Scientist: The target is a catechol 2,3-dioxygenase-like lactoylglutathione lyase family enzyme from Pseudomonadota.

Target sequence: MKSPISDLGTVCQLAYCPRDFDAAIRFWTETMGVGPFFRRGPLHFPGMLYRGEPTDVSFSVAIAYWGHIQIELTQAHNDAPSIYRDWHEQGLDGLNHVCIVVEDIHAARALCVERGHSIEQELYYEGGGAIYVDAGGGPGTLTEMVQLSPEQKERFASYQATARNWDGSQPVRDL

Starting minibinder: DANELARKYARHLKRRYEEGAASKEEAIEDFAEFLKEMKKYAEAQGEPPLDEDEHMERFLRMLE

Predicted complex (target, then binder):
């Protein structure tokens, strides 16, 4: 067997697209004790492609750390094409995708295409990028591969450090 | 195909500029960054090389 996706890295993120963003925040912070959530948005990422077409998708993300696992919540703000719109149009809830960190996003993309996997969404920027890959496993198996920029690495390390000593206060921190 | 993606993105940025969603300067900067990444994309995917200057010159004419 040629190298499967699992050879590229281990899961470091569980990502959700909740229908009720605020309720999801309360579940994770109050019921699960996971927090604080660092919220960014509304965001627009120049160069975002959905199935090979540019998109003006606008969304907010909230990120918290459960130990070494990042919990990501996404709230779409418009109806532009995206994996987030697909999720909601299908009436789905729960886990939207998982994420692994890769060293070279373009090499990861080439491997996925060679394996016949579908690239559903992708974004490239200085120092990094992300692709969202449908390898055919059904809802909840969409796999994001991300090459983190130095800024992203520092920011995520800061979020994770804050979570270690979190006392439950200020469960959402707007950036 | 990186060259086709660059052409699609140029049209997208022109539309954003015409609709007032981005300034001319923002559109140019966004395109330059996209082209830099599409050059790497073409190399990694084994596609025909992408000429950044050629694409940018065409884009600048589209904005006039």
């Amino acid at each position: 067997m040629k190298s499967p996706i699992s050879d590229l890295g281990t899961v470091c993120q569980l990502a959700y697209c909740p229908r009720d963003f605020d309720a999801a925040i309360r579940f994770w912070t109050e019921t699960m004790g996971v927090g604080p959530f660092f919220r960014r948005g509304p965001l627009h990422f120049p160069g975002m492609l959905y199935r090979g077409e540019p998109t003006d998708v606008s969304f907010s993300v909230a990120i918290a750390y459960w130990g070494h696992i990042q919990i990501e919540l996404t709230q779409a703000h418009n109806d532009a094409p995206s994996i987030y719109r697909d999720w909601h149009e299908q009436g789905l809830d729960g886990l939207n995708h998982v994420c692994i960190v890769v060293e070279d996003i373009h090499a990861a993309r080439a491997l996925c295409v060679e394996r016949g996997h579908s690239i559903e969404q992708e974004l490239y920027y200085e120092g990094g990028g992300a692709i969202y890959v449908d390898a055919g496993g059904g809802p909840g198996t969409l796999t994001e591969m991300v090459q983190l920029s130095p800024e992203q690495k520092e920011r995520f390390a800061s979020y994770q450090a804050t979570a270690r000593n979190w006392d439950g206060s200020q469960p959402v921190r707007d950036l | 195909d990186a060259n086709e993606l660059a052409r699609k993105y140029a049209r997208h940025l022109k539309r954003r500029y015409e609709e007032g969603a981005a300034s001319k300067e923002e559109a140019i900067e966004d395109f330059a960054e996209f082209l830099k990444e599409m050059k790497k994309y073409a190399e990694a995917q084994g596609e025909p090389p992408l000429d950044e200057d050629e694409h940018m010159e065409r884009f600048l004419r589209m904005l006039e």

Colleague: All structures and binding effects here are computed, and would need experiments to confirm them.

Scientist: The first mutant combines K8Q, R16D, E33T and E37Q. What do the binder's original residues touch?

Colleague: On helix 1, Lys8 and Arg16 form salt bridges with the target's Glu53 and Asp56. On helix 2, Glu33 hydrogen-bonds to the target's Glu126 backbone and Glu37 to its His106. The combination is predicted to be very harmful, leaving no reliable binding pose. Removing positive charges and placing an acid near Asp56 probably contribute.

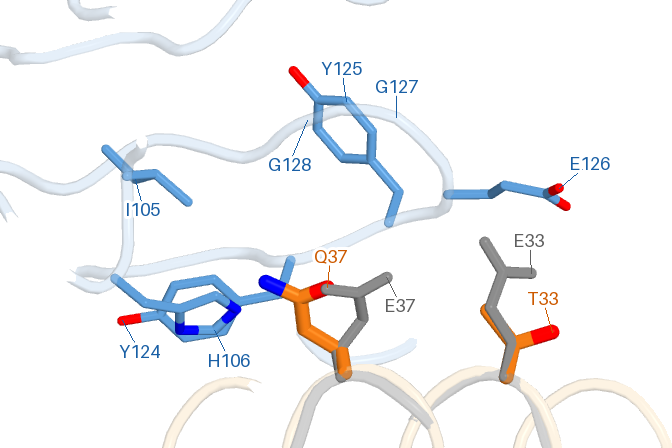
E37Q and E33T laid onto the earlier pose near the target's His106 and Glu126, with old side chains gray, new ones orange and target residues blue. In every panel, a dashed line is a polar contact in that particular model; the text counts only contacts that most of the models share.

Scientist: What about K36M with E37I? Lys36 grazes the target's Glu126, and Glu37 also lies against its Tyr124 and Tyr125.

Colleague: This pair is predicted to be very harmful too, and the binder's placement becomes uncertain. Isoleucine cannot keep the His106 hydrogen bond and may fit those rings poorly, but the swaps cannot be separated.

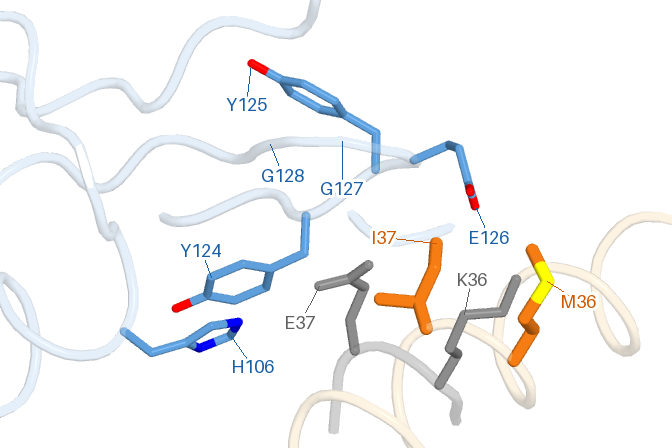
E37I and K36M near the target's His106, Tyr124 and Glu126.

Scientist: And E33Q with E37F, replacing the glutamates that bond to the target's Glu126 backbone and His106?

Colleague: Together they are predicted to be helpful, and this becomes the current lead. Phe37 rests against the target's Tyr124, Tyr125 and Glu126, Gln33 only brushes Glu126, and the binder's Lys36 gains a salt bridge to it. An aromatic ring and less negative charge plausibly suit this patch, outweighing the lost hydrogen bonds.

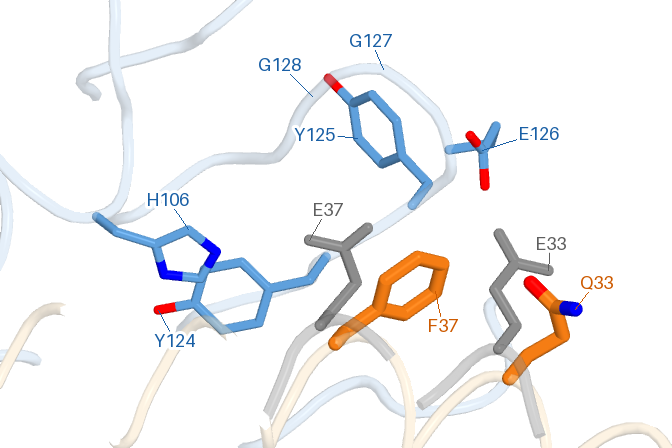
E37F and E33Q beside the target's Tyr124, Tyr125 and Glu126.

Scientist: Next come R16K, D30Q, Y41R and Q45A. Arg16 pairs with the target's Asp56, and Asp30 touches its Pro46. Tyr41 and Gln45 hydrogen-bond to its Arg109, and Gln45 also to its His106 backbone.

Colleague: The set is predicted to be helpful, so all four enter the current lead. Lys16 and Gln30 keep their partners, while Ala45 just skims the target's Ala110. Arg41 lies along the target's His106, Arg109 and Tyr124 and forms a salt bridge with Glu122. That bridge may outweigh the like charge of Arg109, though no swap can claim the gain alone.

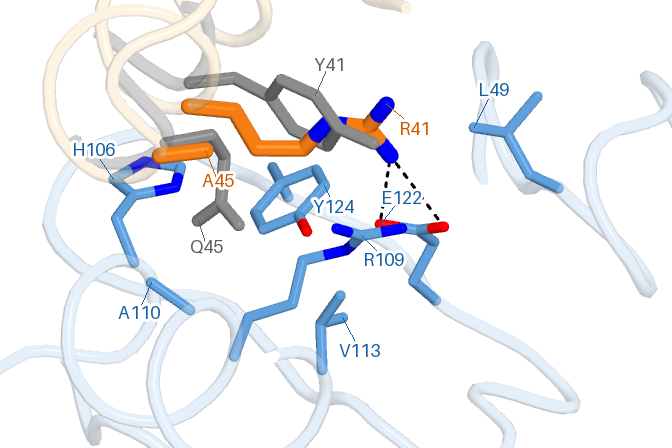
Y41R and Q45A near the target's Arg109, Ala110 and Glu122.

Scientist: How about L5A and A6V on helix 1? Leu5 touches the target's Gly52, while Ala6 has no lasting contact.

Colleague: They are predicted to be helpful and are carried into the current lead. Ala5 lightly touches the target's Leu49, and Val6 stays off the interface. The binder's Lys8 regains a contact with the target's Pro54 as Arg41 loses His106. Perhaps the helix settles differently, but the contacts offer no clear explanation.

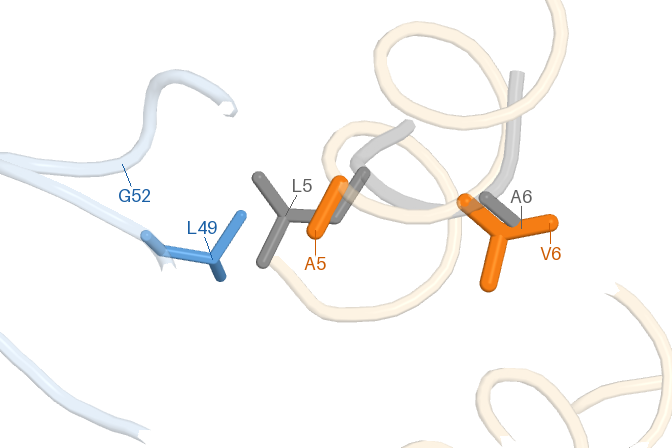
L5A and A6V near the target's Leu49 and Gly52.

Scientist: Now K8L, K16I, F37K and R41N. The lysines and arginine hold salt bridges to the target's Glu53, Asp56 and Glu122, and Phe37 meets its tyrosines.

Colleague: The prediction is very harmful, with no dependable pose. Giving up those charge pairs along with the ring probably removes too much support from both helices.

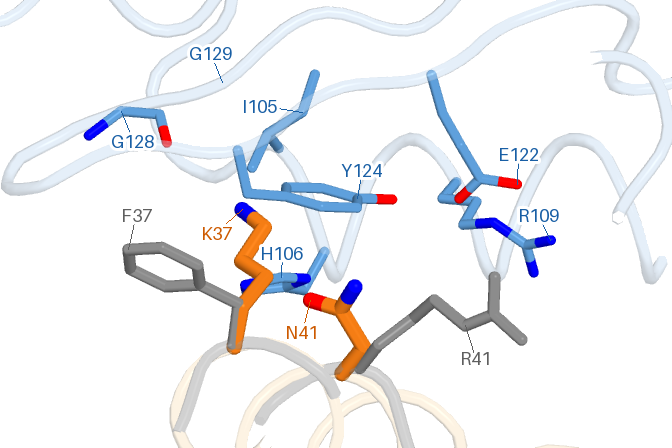
F37K and R41N laid onto the earlier pose near the target's Arg109, Glu122 and Tyr124.

Scientist: What of F37Y with R41V, where both old residues touch the target's Tyr124 and Arg41 reaches its Glu122?

Colleague: That is predicted to be plainly harmful. Tyr37 stays against the target's tyrosines and adds a hydrogen bond to the Glu126 backbone. Val41 touches His106, Arg109 and Tyr124 but cannot pair with Glu122. The missing bridge is a likely cost, although the added hydroxyl could matter too.

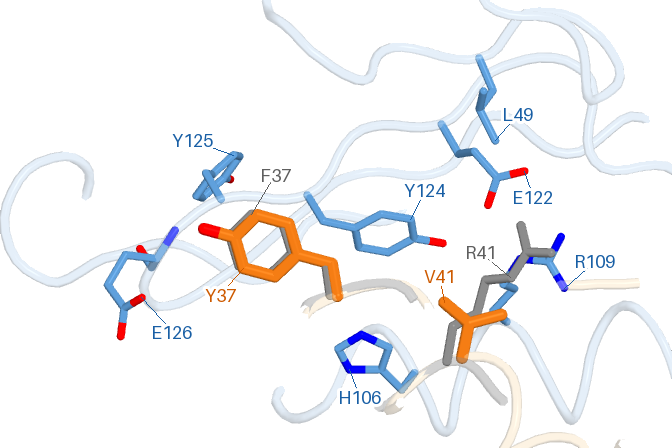
R41V and F37Y near the target's Glu122, Tyr124 and Glu126.

Scientist: Take A5G, Y9F, K16R and R41L. Ala5 brushes the target's Leu49, Tyr9 hydrogen-bonds to its Gly47 backbone, and Lys16 and Arg41 pair with its Asp56 and Glu122.

Colleague: These are predicted to be very harmful. Gly5 loses touch, Phe9 stays against the loop without the hydrogen bond, and Leu41 has no salt bridge. Arg16 keeps Asp56 and adds a bond to the target's His44, but the binder's Lys8, Phe34 and Met38 each lose a contact. Losing polar anchors may loosen the whole fit.

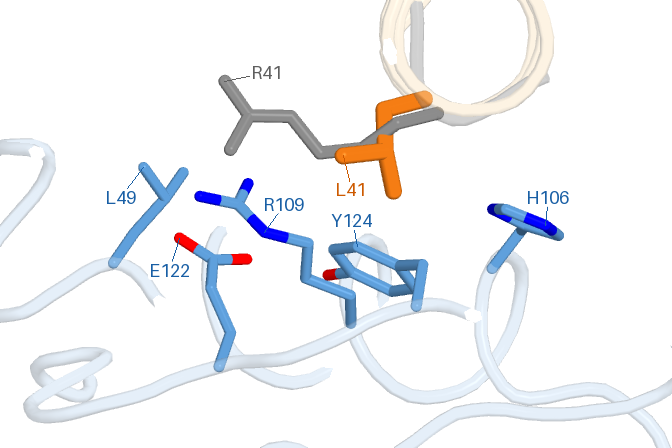
R41L near the target's Arg109, Glu122 and Tyr124.

Scientist: Suppose the swaps are just K16R and R41A, at the partners of the target's Asp56 and Glu122?

Colleague: Again the result is predicted to be very harmful. Arg16 retains its bridge, but Ala41 hardly reaches the target, only grazing His106. The binder's Lys8, Phe34 and Met38 lose contacts here too. Shortening residue 41 seems the likelier cause, since it sacrifices both charge and packing.

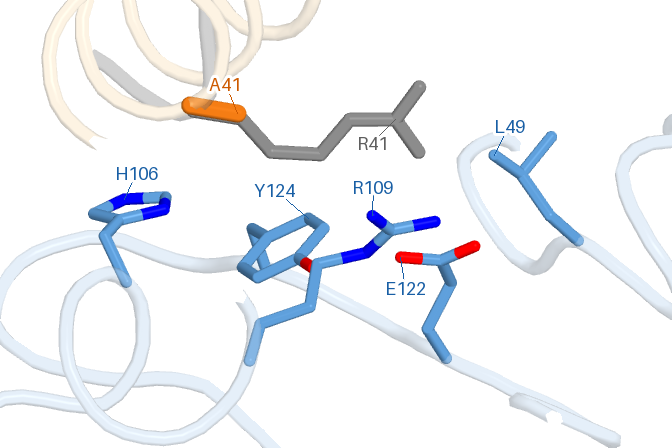
R41A near the target's His106, Glu122 and Tyr124.

Scientist: What happens with A5P, A22I, E52K and R58E? Ala5 skims the target's Leu49, while Ala22 in a loop and Glu52 and Arg58 on helix 3 make no regular contact.

Colleague: They are predicted to be harmless, with no real gain, so the current lead stays. Pro5 brushes the target's Leu49 and Gly52, and the others remain clear. Proline is probably tolerated because it sits near the start of the helix.

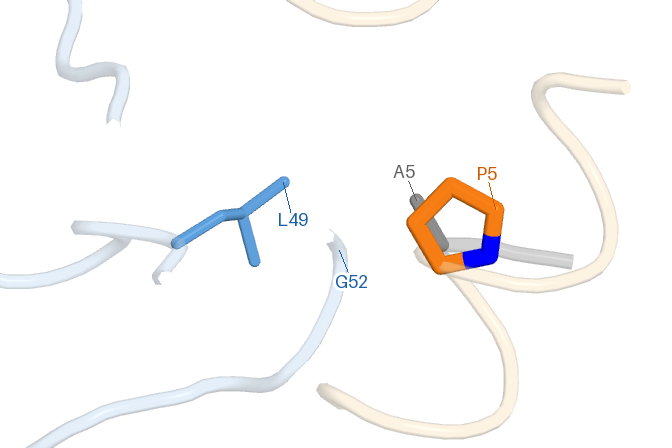
A5P beside the target's Leu49 and Gly52.

Scientist: And F34Y with M38I? On helix 2, Phe34 lies against the target's Gly47 and Leu49, and Met38 against its Tyr124.

Colleague: The pair is predicted to be very harmful. Tyr34 keeps the same neighbors, while Ile38 falls away from Tyr124. A hydroxyl may be unwelcome in this nonpolar spot, or isoleucine's branch near the backbone may disturb the helix.

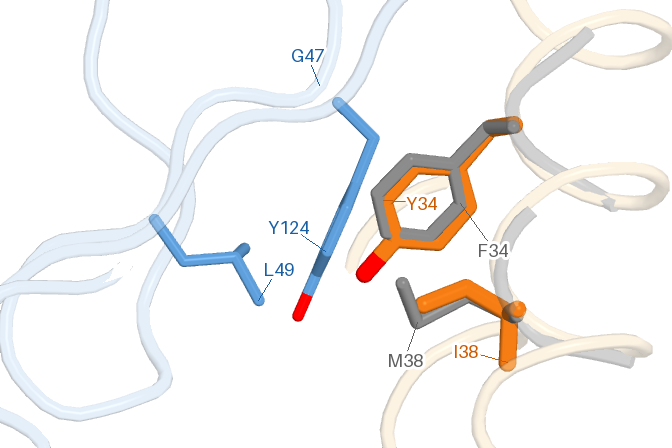
F34Y and M38I near the target's Gly47, Leu49 and Tyr124.

Scientist: Consider K16R, F37Y, K40R and R41Y. The old residues meet the target's Asp56, Tyr124, His106 and Glu122, respectively.

Colleague: This mutant is predicted to be very harmful, and no convincing pose emerges. Most of the swaps look conservative, but Tyr41 gives up the charge for Glu122. Tyrosine held a pose there in earlier designs, so the accompanying swaps probably matter as well.

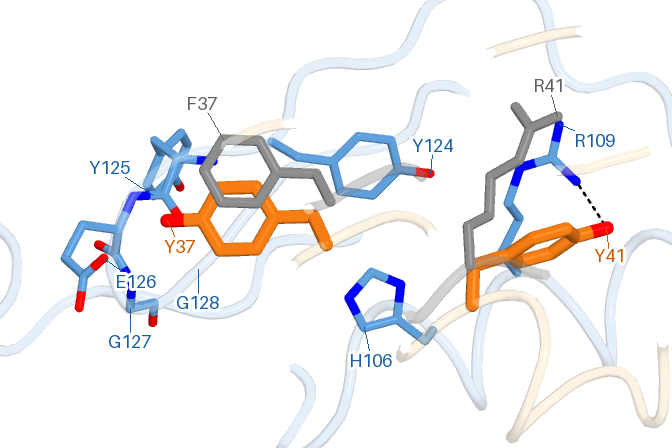
F37Y and R41Y near the target's His106, Arg109 and Tyr124.

Scientist: What about H12Q and K16G? His12 touches the target's Pro54 and hydrogen-bonds to Asp56, which also pairs with Lys16.

Colleague: They are predicted to be plainly harmful. Gln12 reproduces the histidine's contacts, whereas Gly16 makes none. That points toward the lost salt bridge, or glycine's tendency to weaken a helix.

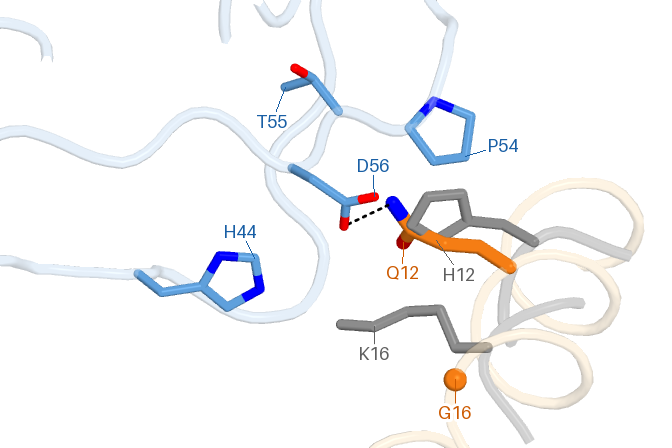
H12Q and K16G near the target's Pro54 and Asp56.

Scientist: Then Q33A, F37L, M38V and A44S, all on helix 2? Gln33 grazes the target's Glu126, Phe37 and Met38 touch its Tyr124, and Ala44 meets its His106.

Colleague: Collectively they are predicted to be very harmful, with no trustworthy placement. Smaller side chains at 37 and 38 may leave the target's tyrosines poorly covered.

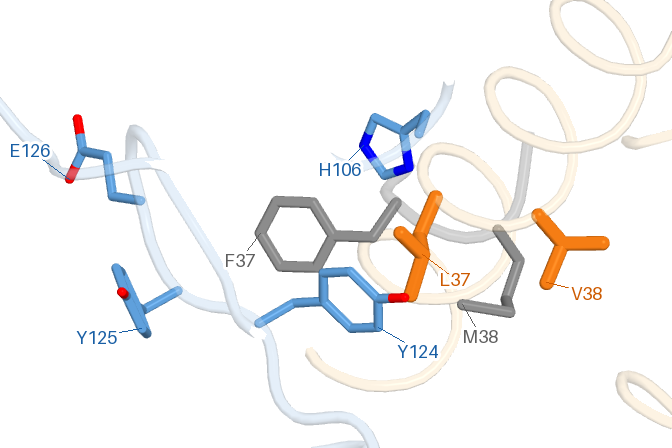
F37L and M38V near the target's Tyr124 and Tyr125.

Scientist: How do K8H and F34L fare? Lys8 bridges to the target's Glu53, and Phe34 covers its Gly47 and Leu49.

Colleague: They are predicted to be very harmful. His8 offers Glu53 a hydrogen bond in place of the salt bridge, and Leu34 loses Leu49 and scarcely reaches Gly47. Both look like weaker substitutes, and the binder's Tyr9 gaining contact with the target's Pro46 apparently cannot compensate.

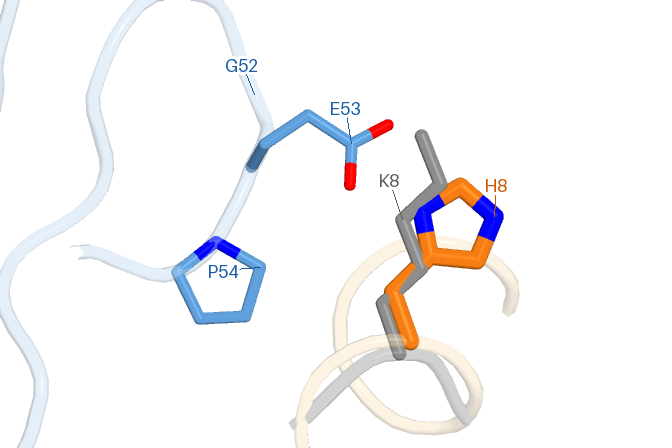
K8H beside the target's Glu53 and Pro54.

Scientist: And Y9R with R41K? Tyr9 sits against the target's Gly47 and Pro54, while Arg41 pairs with its Glu122.

Colleague: Here the prediction is very harmful, and the pose is unresolved. Arginine may fit the loop less well than a ring, and lysine, though positive, lacks arginine's reach and flat tip. Either could be responsible.

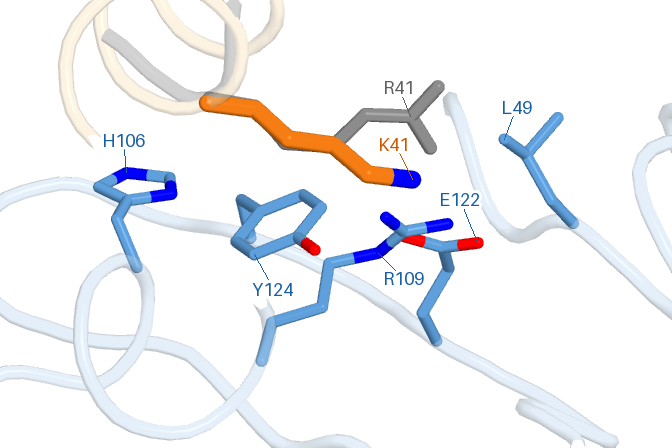
R41K laid onto the earlier pose near the target's Arg109, Glu122 and Tyr124.

Scientist: What about M38L and A44S, where the old residues touch the target's Tyr124 and His106?

Colleague: These are predicted to be harmless, about level with the current lead, which stays. Ser44 keeps His106, while Leu38 loses Tyr124. That contact therefore seems dispensable, and its loss alone is unlikely to explain the earlier result with F34Y and M38I.

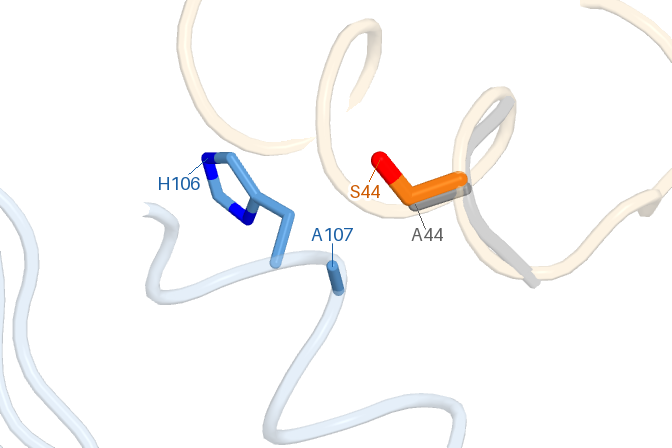
A44S beside the target's His106 and Ala107.

Scientist: Now F37I and R41E, replacing the ring against the target's tyrosines and the partner of its Glu122?

Colleague: The combination is predicted to be very harmful, with no credible pose. Glu41 could attract the target's Arg109, but it may instead be repelled by Glu122, while Ile37 gives up the broad aromatic surface.

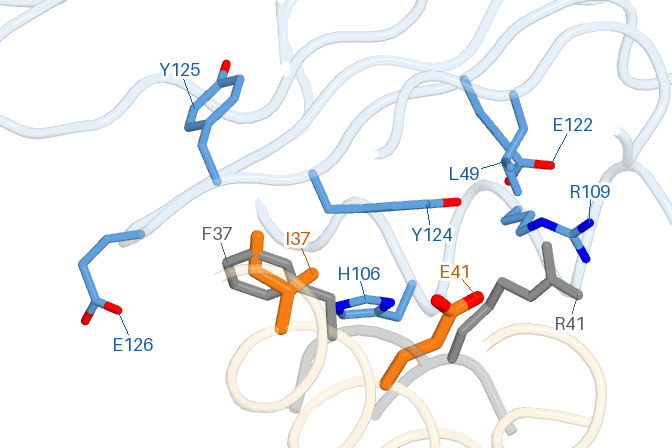
R41E and F37I near the target's Arg109, Glu122 and Tyr124.

Scientist: And A22I with K24R? Neither old residue, in the loop or early in helix 2, stays in contact with the target.

Colleague: They are predicted to be harmless and are not adopted. The new side chains also stay clear, which probably explains the neutral result.

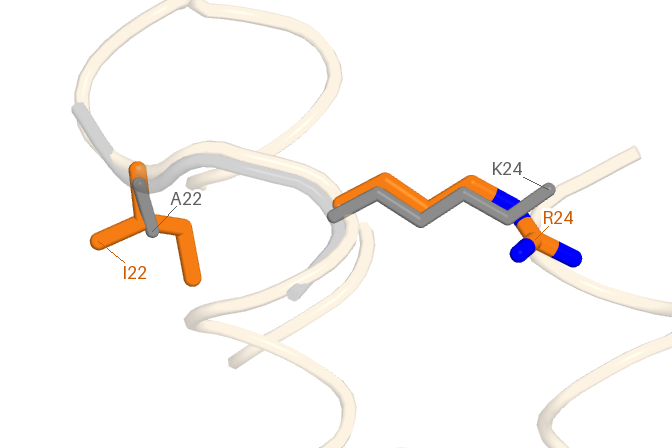
A22I and K24R, with no target residue close enough to draw.

Scientist: Which design comes out best overall?

Colleague: The current lead, carrying L5A, A6V, R16K, D30Q, E33Q, E37F, Y41R and Q45A. It is predicted to be far better than the start, with a confidently modelled interface.

Final sequence: DANEAVRKYARHLKRKYEEGAASKEEAIEQFAQFLKFMKKRAEAAGEPPLDEDEHMERFLRMLE

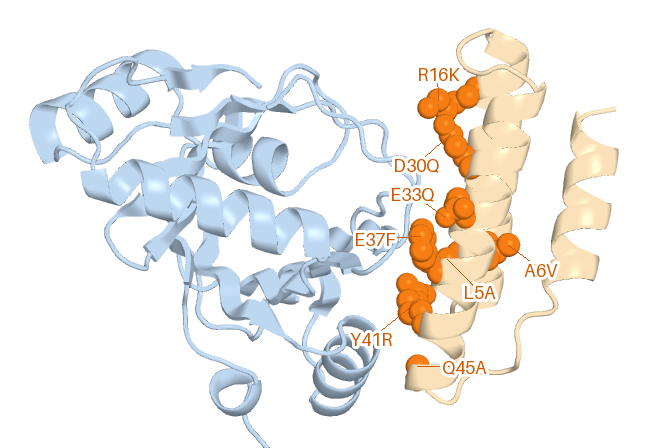
The final complex, with the target pale blue, the binder pale orange and side chains that differ from the start as orange spheres.

Scientist: So what does this target want from a binder?

Colleague: On helix 1, the predictions favor positive side chains at 8 and 16 for the target's Glu53 and Asp56, tyrosine at 9 for its Gly47 and Pro54, and a hydrogen-bonding residue at 12 for Asp56. On helix 2, they favor phenylalanine at 34 against the target's Gly47 and Leu49, lysine at 36 for Glu126, phenylalanine at 37 against Tyr124 and Tyr125, and arginine at 41 for Glu122. The binder's Lys40 and a small residue at 44 meet the target's His106. Position 5 accepts alanine or proline, 38 accepts leucine, and the sampled loop and helix 3 positions are permissive.

The predictions argue against removing those positive charges, putting acids near the target's acids, or replacing Phe34, Phe37 or Arg41, even with similar residues. Because every mutant combines swaps, these preferences for individual positions remain inferences.